# Side-chain substitutions in a minibinder for nicotinate degradation protein R

How does a binder cover a surface where oily side chains sit among charged and polar ones? Burying the oily groups is favorable, but polar groups that lose their water need new partners. That is the problem facing this 81-residue minibinder at a largely helical site on nicotinate degradation protein R from Alphaproteobacteria.

Target sequence: MKFHVMVGHLFRRTHQIASAVFFEEMNKQGLDITPFQFAALSAIQLNPGADQASVAAWTGCDRATLGGVVDRLVEKGYITRTVSEKDRRSRALHLTESGSAVLKEAQITVERIQTTLTSTLTPDETKTLTTLLQKVLEVQPR

Starting binder: SKKPYSQQMMDLFEEADRLYPLIVKEGKSYQEVAAQVLRNAGIDLADKSMSAEDRRLARLIHDLLVDYFQTAVKYGWGFFQ

In silico complex, binder last:
Amino acid sequence: MKFHVMVGHLFRRTHQIASAVFFEEMNKQGLDITPFQFAALSAIQLNPGADQASVAAWTGCDRATLGGVVDRLVEKGYITRTVSEKDRRSRALHLTESGSAVLKEAQITVERIQTTLTSTLTPDETKTLTTLLQKVLEVQPR
Amino acid sequence: SKKPYSQQMMDLFEEADRLYPLIVKEGKSYQEVAAQVLRNAGIDLADKSMSAEDRRLARLIHDLLVDYFQTAVKYGWGFFQ
């Protein structure tokens, strides 16, 4: 099998392209968040008070990387980290007003990014691609 | 003419792929290796003379490279190097 058509290689290259498009579109809008930062903000919006371990599980980050993501979001003023009422060793995460505002703008931009990423596909091809990727995601790495 | 940012990012991902063994073989952190990718492209986050806008963009790119390395390690993408 030719290396250039191996599905694992294609995933790596399309992820790189998606990341580059994400950067370009966020920068055009003056937004300063990455895909993992966007995912973390989204997870916190859905589960106010979640701890870092829960956000890591939701976003697919390892704990060390998620710790850095959370630190950056606190530094930017987008989330707060407070001592959990349930467990004083854990930190509860909440969106700030500016975090909610940036997430709302980022959600609009992410919708445009989806259109850009599939701009070489027909609507039927996009639907098929989405279905096939969802099936692939049912396979878990070991 | 000037490269669009998306093409510039693809060049940086090429360098990230080259430096990926520093993470998996030498145990260096994602943050350190992402900073090295930037330095190899002439962008030094420790440079105090960098404008605020250039620093903002460099920090965002560094964040994106860290995100990329986390994904690459999780799924073993670097074994194609």
């Amino acid at each position: 099998m030719k290396f250039h058509v191996m599905v694992g290689h294609l995933f790596r290259r399309t992820h790189q392209i998606a990341s580059a498009v994400f950067f370009e579109e966020m920068n055009k809008q003056g937004l300063d968040i990455t895909p993992f930062q966007f995912a973390a903000l989204s997870a916190i919006q859905l589960n106010p008070g979640a701890d870092q371990a829960s956000v890591a599980a939701w976003t697919g980050c390892d704990r060390a990387t998620l710790g850095g993501v959370v630190d950056r979001l606190v530094e930017k003023g987008y989330i707060t980290r407070t001592v959990s009422e349930k467990d004083r060793r854990s930190r509860a995460l909440h969106l700030t007003e500016s975090g909610s505002a940036v997430l709302k703008e980022a959600q609009i931009t992410v919708e445009r990014i989806q259109t850009t990423l599939t701009s070489t596909l027909t609507p039927d091809e996009t639907k098929t691609l989405t279905t096939l990727l969802q099936k692939v995601l049912e396979v878990q790495p070991r | 003419s000037k490269k669009p940012y998306s093409q510039q990012m693809m060049d940086l991902f090429e360098e990230a792929d080259r430096l990926y063994p520093l993470i998996v073989k030498e145990g260096k952190s994602y943050q350190e290796v992402a900073a090295q990718v930037l330095r190899n492209a002439g962008i030094d986050l420790a440079d105090k003379s960098m404008s605020a806008e250039d620093r903002r963009l460099a920090r965002l790119i560094h964040d994106l490279l860290v995100d990329y390395f986390q994904t690459a390690v999780k799924y073993g993408w670097g074994f194609f190097q």

All structures and outcomes here are computed, with each substitution's effect inferred from a predicted complex and never measured. Each variant is built on the running best, initially the starting binder, and replaces it only if it ranks higher.

## M to L at position 10, Y to P at position 30

Q: Is the binder worse after these two substitutions?

A: No, it is predicted to bind about the same. In binder helix 1, L10 covers target Q16, I17 and A20 just as methionine does. In helix 2, Y30 only grazes target T65, so proline has little contact to lose. Neither substitution is kept.

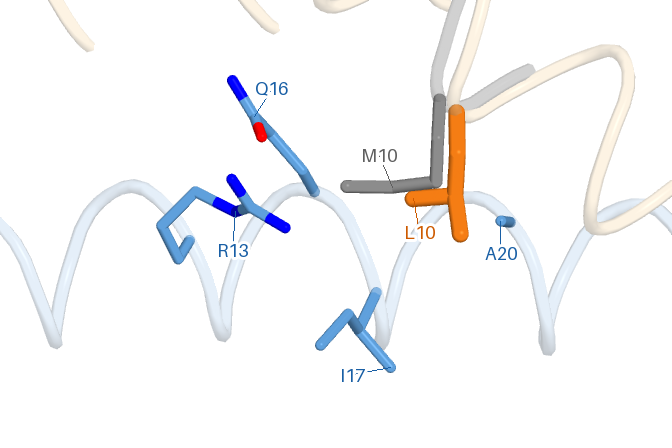
M to L at position 10, with the old side chain gray, the new one orange, and target R13, Q16, I17 and A20 blue. In every panel, a dashed line is a polar contact in that particular model; the text goes by what most predictions agree on, which may be fewer bonds.

## D to P at position 63, D to L at position 67

Q: Does this pair damage the interface?

A: Yes, predicted binding suffers greatly. In binder helix 3, D63 forms salt bridges with target R72 and K76 and a hydrogen bond with Q37, while D67 hydrogen bonds to target T34 and the F36 backbone. The variant cannot be placed reliably on the target and is dropped. Lost polar bonds and a proline-distorted helix are both plausible causes.

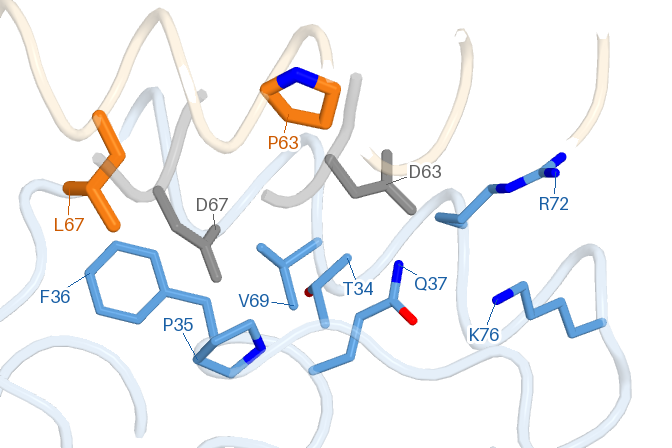
D to P at position 63 and D to L at position 67, with target T34, F36, Q37, R72 and K76.

## Q to A at position 70

Q: Is this variant better, worse or a tie?

A: Better, by prediction. Q70 in binder helix 3 rests against target F36 and T65, whereas alanine only brushes T65. Less contact does not explain a gain, though glutamine may be crowded here or costly to bury. A70 is carried forward.

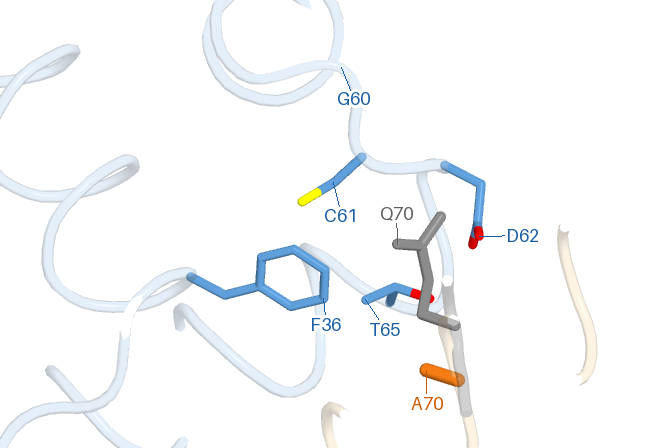
Q to A at position 70, with target F36, D62 and T65.

## L to S at position 60

Q: Would this variant bind less well than the running best?

A: No, about as well in the model. L60 in binder helix 3 lies against target F23, D32 and I33, while serine makes only glancing contacts. Leucine's packing therefore seems dispensable, but the running best keeps it.

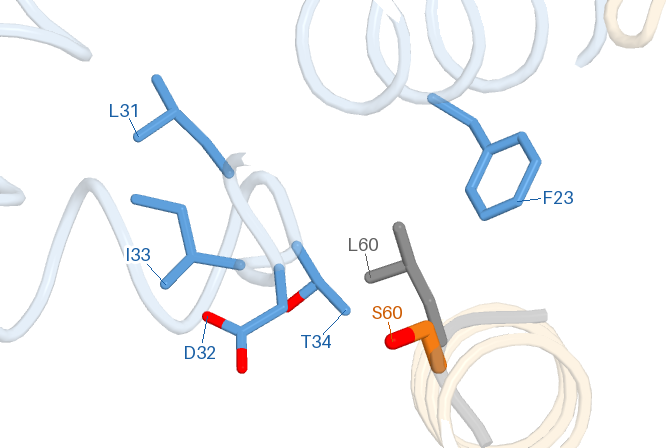
L to S at position 60, with target F23, D32, I33 and T34.

## P to S at position 4

Q: Is this substitution expected to increase affinity?

A: No; no change is expected. This binder loop position only skims target E24 with either side chain, which suggests it is too peripheral to matter much. P4 stays.

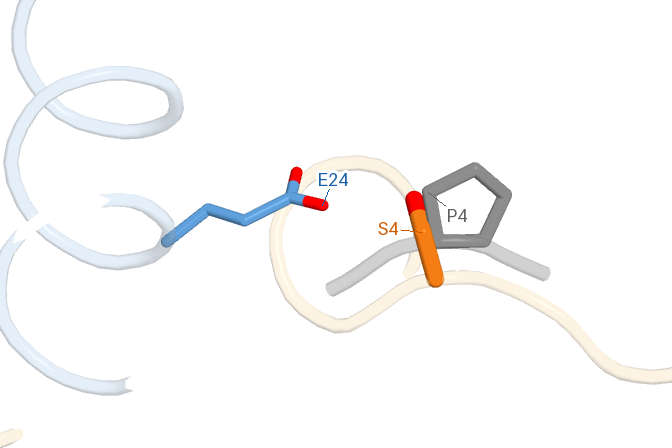
P to S at position 4, with target E24.

## I to M at position 61

Q: In which direction, if any, does binding move?

A: Upward: predicted binding improves. Both side chains reach target F23 from binder helix 3, and binder R56 gains a contact with target D32. Isoleucine branches next to the backbone, so the more flexible methionine may settle against the aromatic ring more easily. M61 joins the running best.

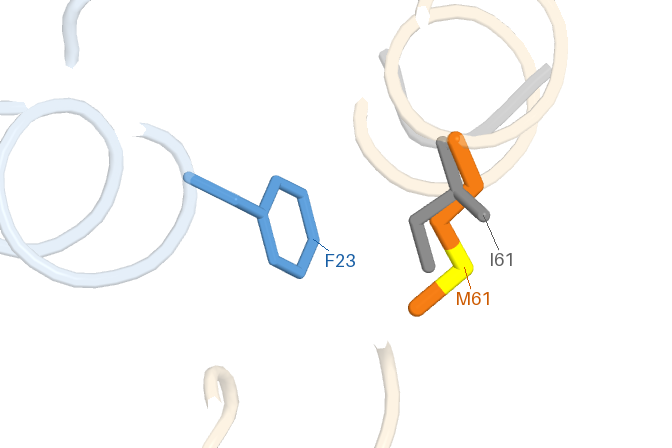
I to M at position 61, with target F23.

## W to R at position 77

Q: Is this a worse binder than the running best?

A: Yes, it is predicted to bind worse. From a binder loop, W77 spreads across target F11, R12 and H15. Arginine gives up that packing and puts a positive charge beside target R12, and both changes probably hurt. Binder R56 also loses its contact with target D32. W77 stays.

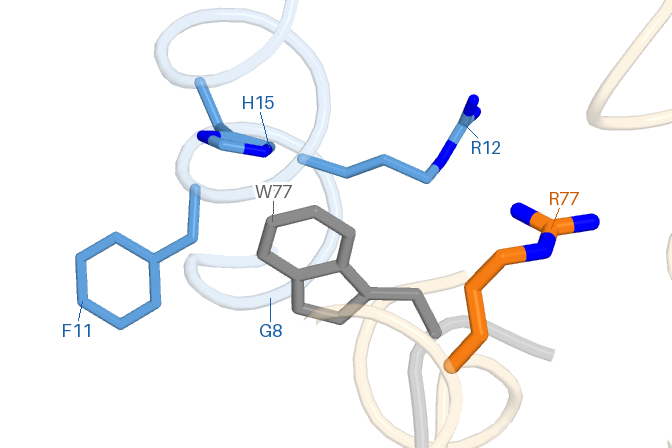
W to R at position 77, with target F11, R12 and H15.

## M to K at position 61

Q: Does lysine here harm the interface?

A: No, modelled binding likely holds. Lysine meets target F23 as methionine does. Its charge sits at the tip of a flexible hydrocarbon chain, and that chain may supply a similar surface to the ring. M61 is retained.

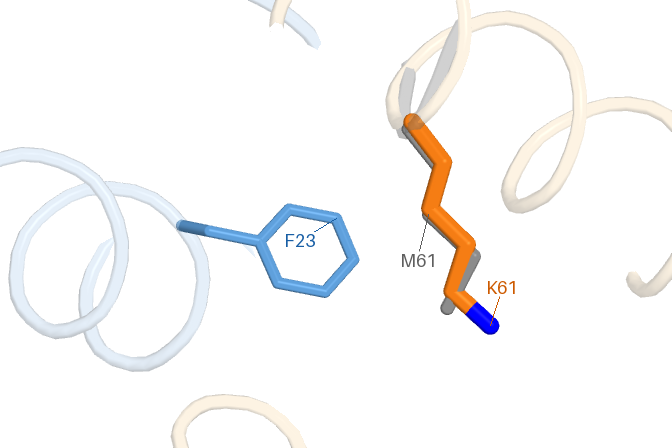
M to K at position 61, with target F23.

## S to R at position 6

Q: Which label fits this variant: better, worse or tie?

A: Better, as computed. S6 in binder helix 1 touches target A20 and hydrogen bonds to target E24. Arginine still contacts both, extends to target V21 and trades the hydrogen bonds for a salt bridge with E24. Longer reach and complementary charge plausibly account for the gain, and R6 is carried forward.

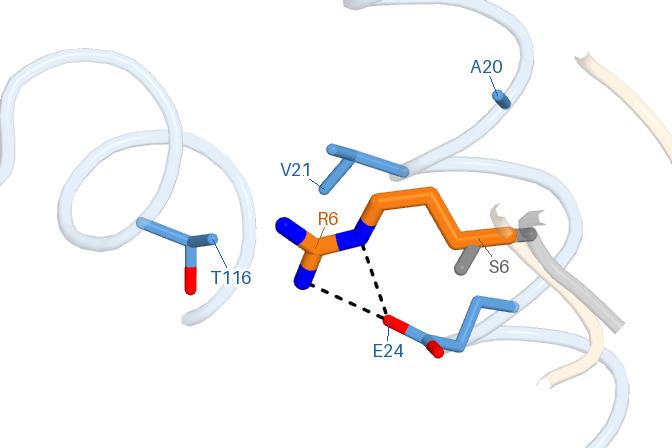
S to R at position 6, with target A20, V21 and E24.

## D to S at position 17, Y to H at position 68

Q: Would this variant hold the target less well than the running best?

A: Yes, less well according to the prediction. In binder helix 1, S17 loses aspartate's salt bridge to target R12 and hydrogen bond to target Q16. In helix 3, Y68 leans on target H15 and also bonds to Q16, which histidine scarcely reaches. Either loss could be responsible, and both substitutions are dropped.

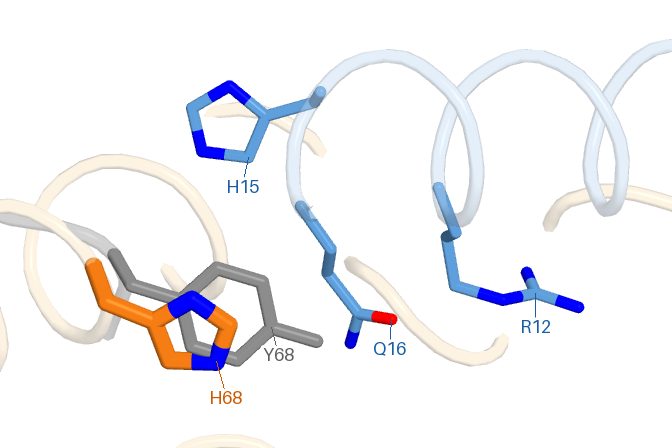
Y to H at position 68, with target R12, H15 and Q16.

## Y to L at position 5

Q: Should we expect higher affinity from this substitution?

A: No; affinity is expected to stay level. Y5 in binder helix 1 covers target F23, E24 and N27. Leucine keeps the F23 and N27 contacts, so an aromatic ring appears optional here. The running best keeps Y5.

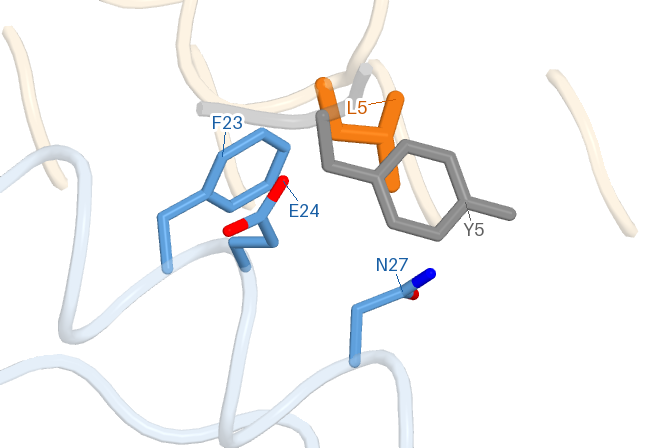
Y to L at position 5, with target F23, E24 and N27.

## M to F at position 61

Q: Which way, if either, does binding shift?

A: Downward: predicted binding deteriorates. Phenylalanine still meets target F23, but binder M9 loses its own contact with that ring, and binder Y5 loses target E24. A bulky, rigid side chain may displace neighbors that methionine and lysine accommodate. M61 stays.

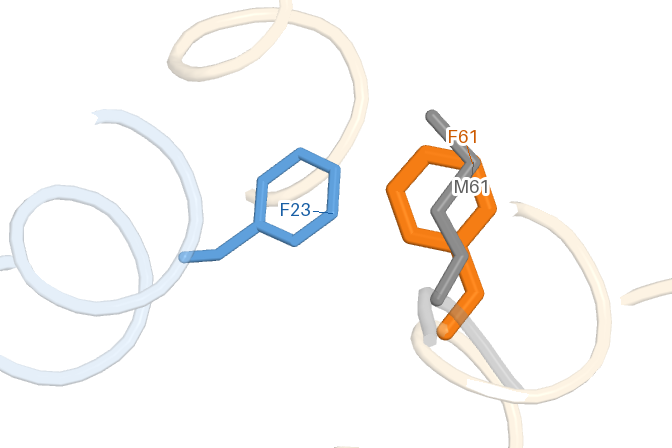
M to F at position 61, with target F23.

## K to Y at position 74

Q: Does this substitution leave a worse binder than the running best?

A: Yes, computed binding is worse. K74 in binder helix 3 forms a salt bridge with target D62. Tyrosine touches both D62 and target R142 but carries no charge, and the added packing apparently fails to repay the lost ion pair. K74 is retained.

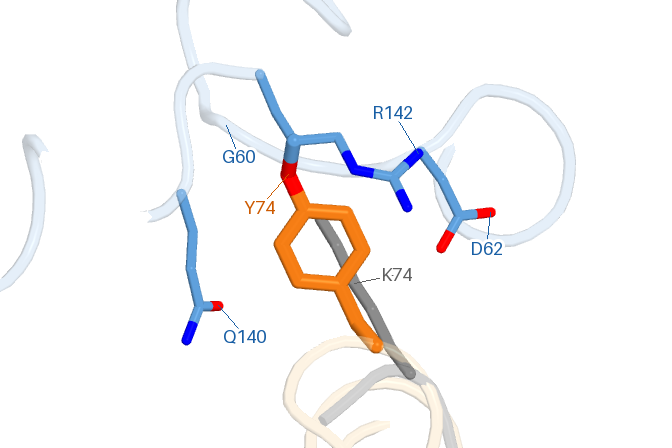
K to Y at position 74, with target D62 and R142.

## R to K at position 6

Q: Does this exchange damage the interface?

A: No, binding is predicted to hold. Lysine covers the same target A20, V21 and E24, with a backbone hydrogen bond to E24 in place of the salt bridge. That particular bridge thus seems less important than having a long, positive side chain here. R6 stays.

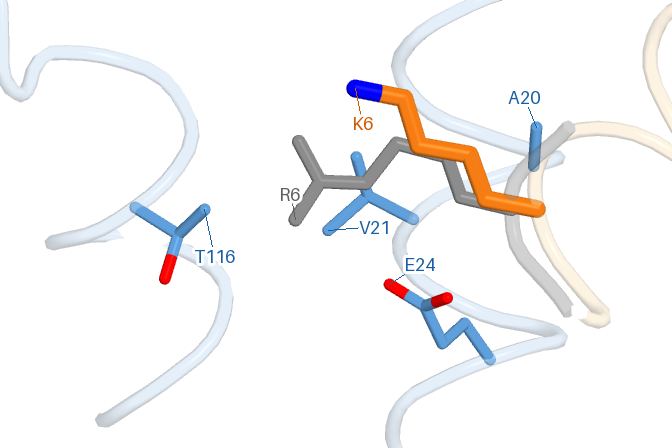
R to K at position 6, with target A20, V21 and E24.

## L to M at position 60, D to E at position 67

Q: Does this pair rate as better, worse or a tie?

A: Better, in the model. Binder M60 keeps target F23 and D32 and exchanges I33 for M26. Binder E67 keeps the hydrogen bond to target T34 and adds one to the F36 backbone, which the running best lacks. Nearby, binder L64 gains target P35, while binder D63 loses its salt bridge to target K76. Extra reach with similar chemistry may help, though neither substitution can be credited alone. Both are carried forward.

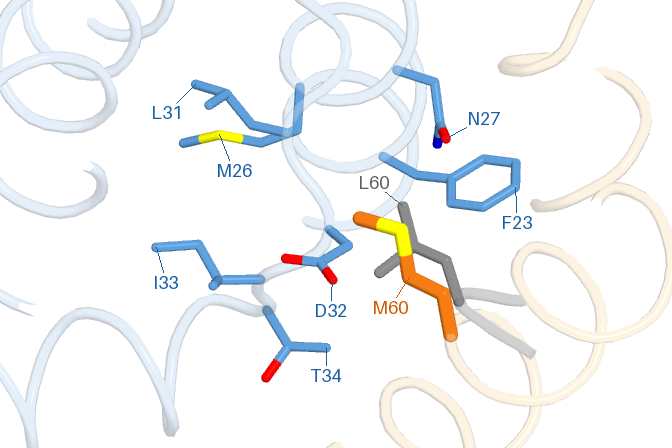
L to M at position 60, with target F23, M26, D32 and I33.

## M to L at position 10, A to S at position 70

Q: Would this variant bind less well than the running best?

A: No, it is expected to bind about as well. Binder L10 preserves methionine's contacts, and S70 adds hydrogen bonds to target D62 and T65. These may merely replace bonds to water, or be offset as binder M60 and Y68 lose target M26 and R12, respectively. Neither substitution is kept.

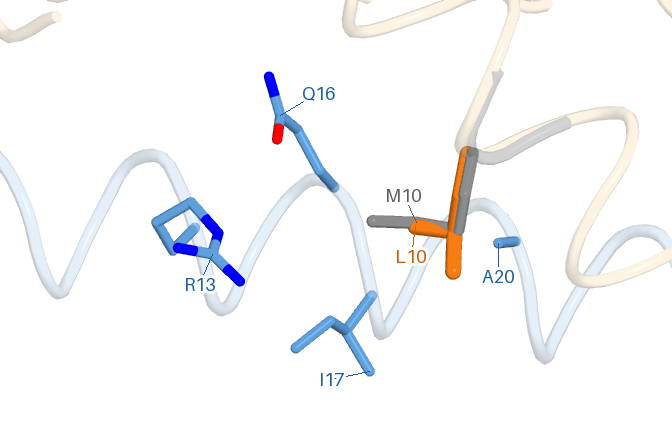
M to L at position 10, with target Q16, I17 and A20.

## M to L at position 10 alone

Q: Is leucine by itself expected to raise affinity?

A: No; no change is predicted. Both side chains sit against target Q16, I17 and A20, so this patch seems to accept either medium-sized hydrophobic residue. M10 stays.

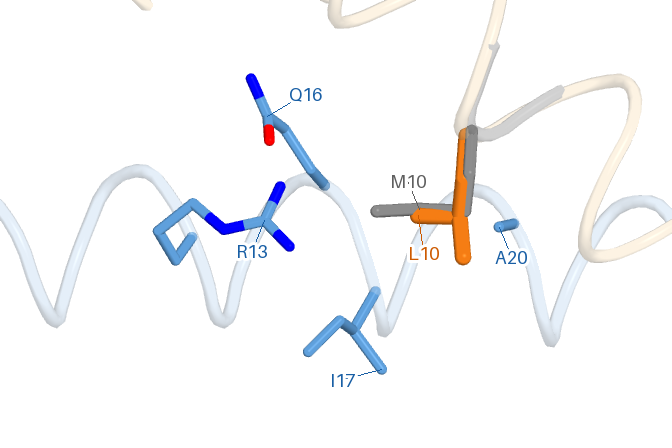
M to L at position 10, with target R13, Q16, I17 and A20.

## The overall best design

The best design combines S to R at position 6, L to M at position 60, I to M at position 61, D to E at position 67 and Q to A at position 70. It ranks far above the starting binder, and its interface is predicted with confidence.

Final binder: SKKPYRQQMMDLFEEADRLYPLIVKEGKSYQEVAAQVLRNAGIDLADKSMSAEDRRLARMMHDLLVEYFATAVKYGWGFFQ

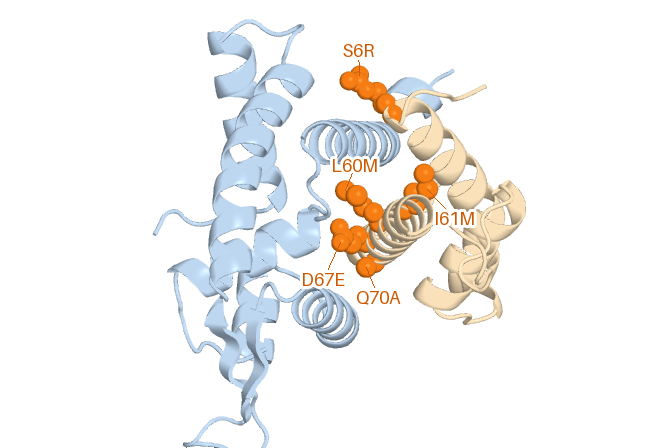
The whole final complex, with the target pale blue, the binder pale orange and the side chains that differ from the start as orange spheres.

## What this target wants from a binder

The predictions favor a hydrophobic cluster around target F23, built from binder positions 5, 9, 57, 60, 61 and 64. Position 61 does best with a flexible, unbranched chain such as methionine or lysine, while positions 5 and 60 tolerate the smaller residues tried. A second patch, at target F11, R12 and H15, suits the broad ring of binder W77.

Around these patches, the predictions favor matched polar chemistry: a long, positive side chain at binder position 6 facing target E24, lysine at 74 near target D62, and acids at 63 and 67 facing target R72, Q37 and T34. E67 is favored together with M60, as is keeping binder D17 and Y68 to bond with target R12 and Q16. Binder position 70 prefers something small, either alanine or serine.

The choices to avoid, by prediction, are phenylalanine at 61, tyrosine at 74, arginine at 77, serine at 17 with histidine at 68, and above all proline at 63 with leucine at 67.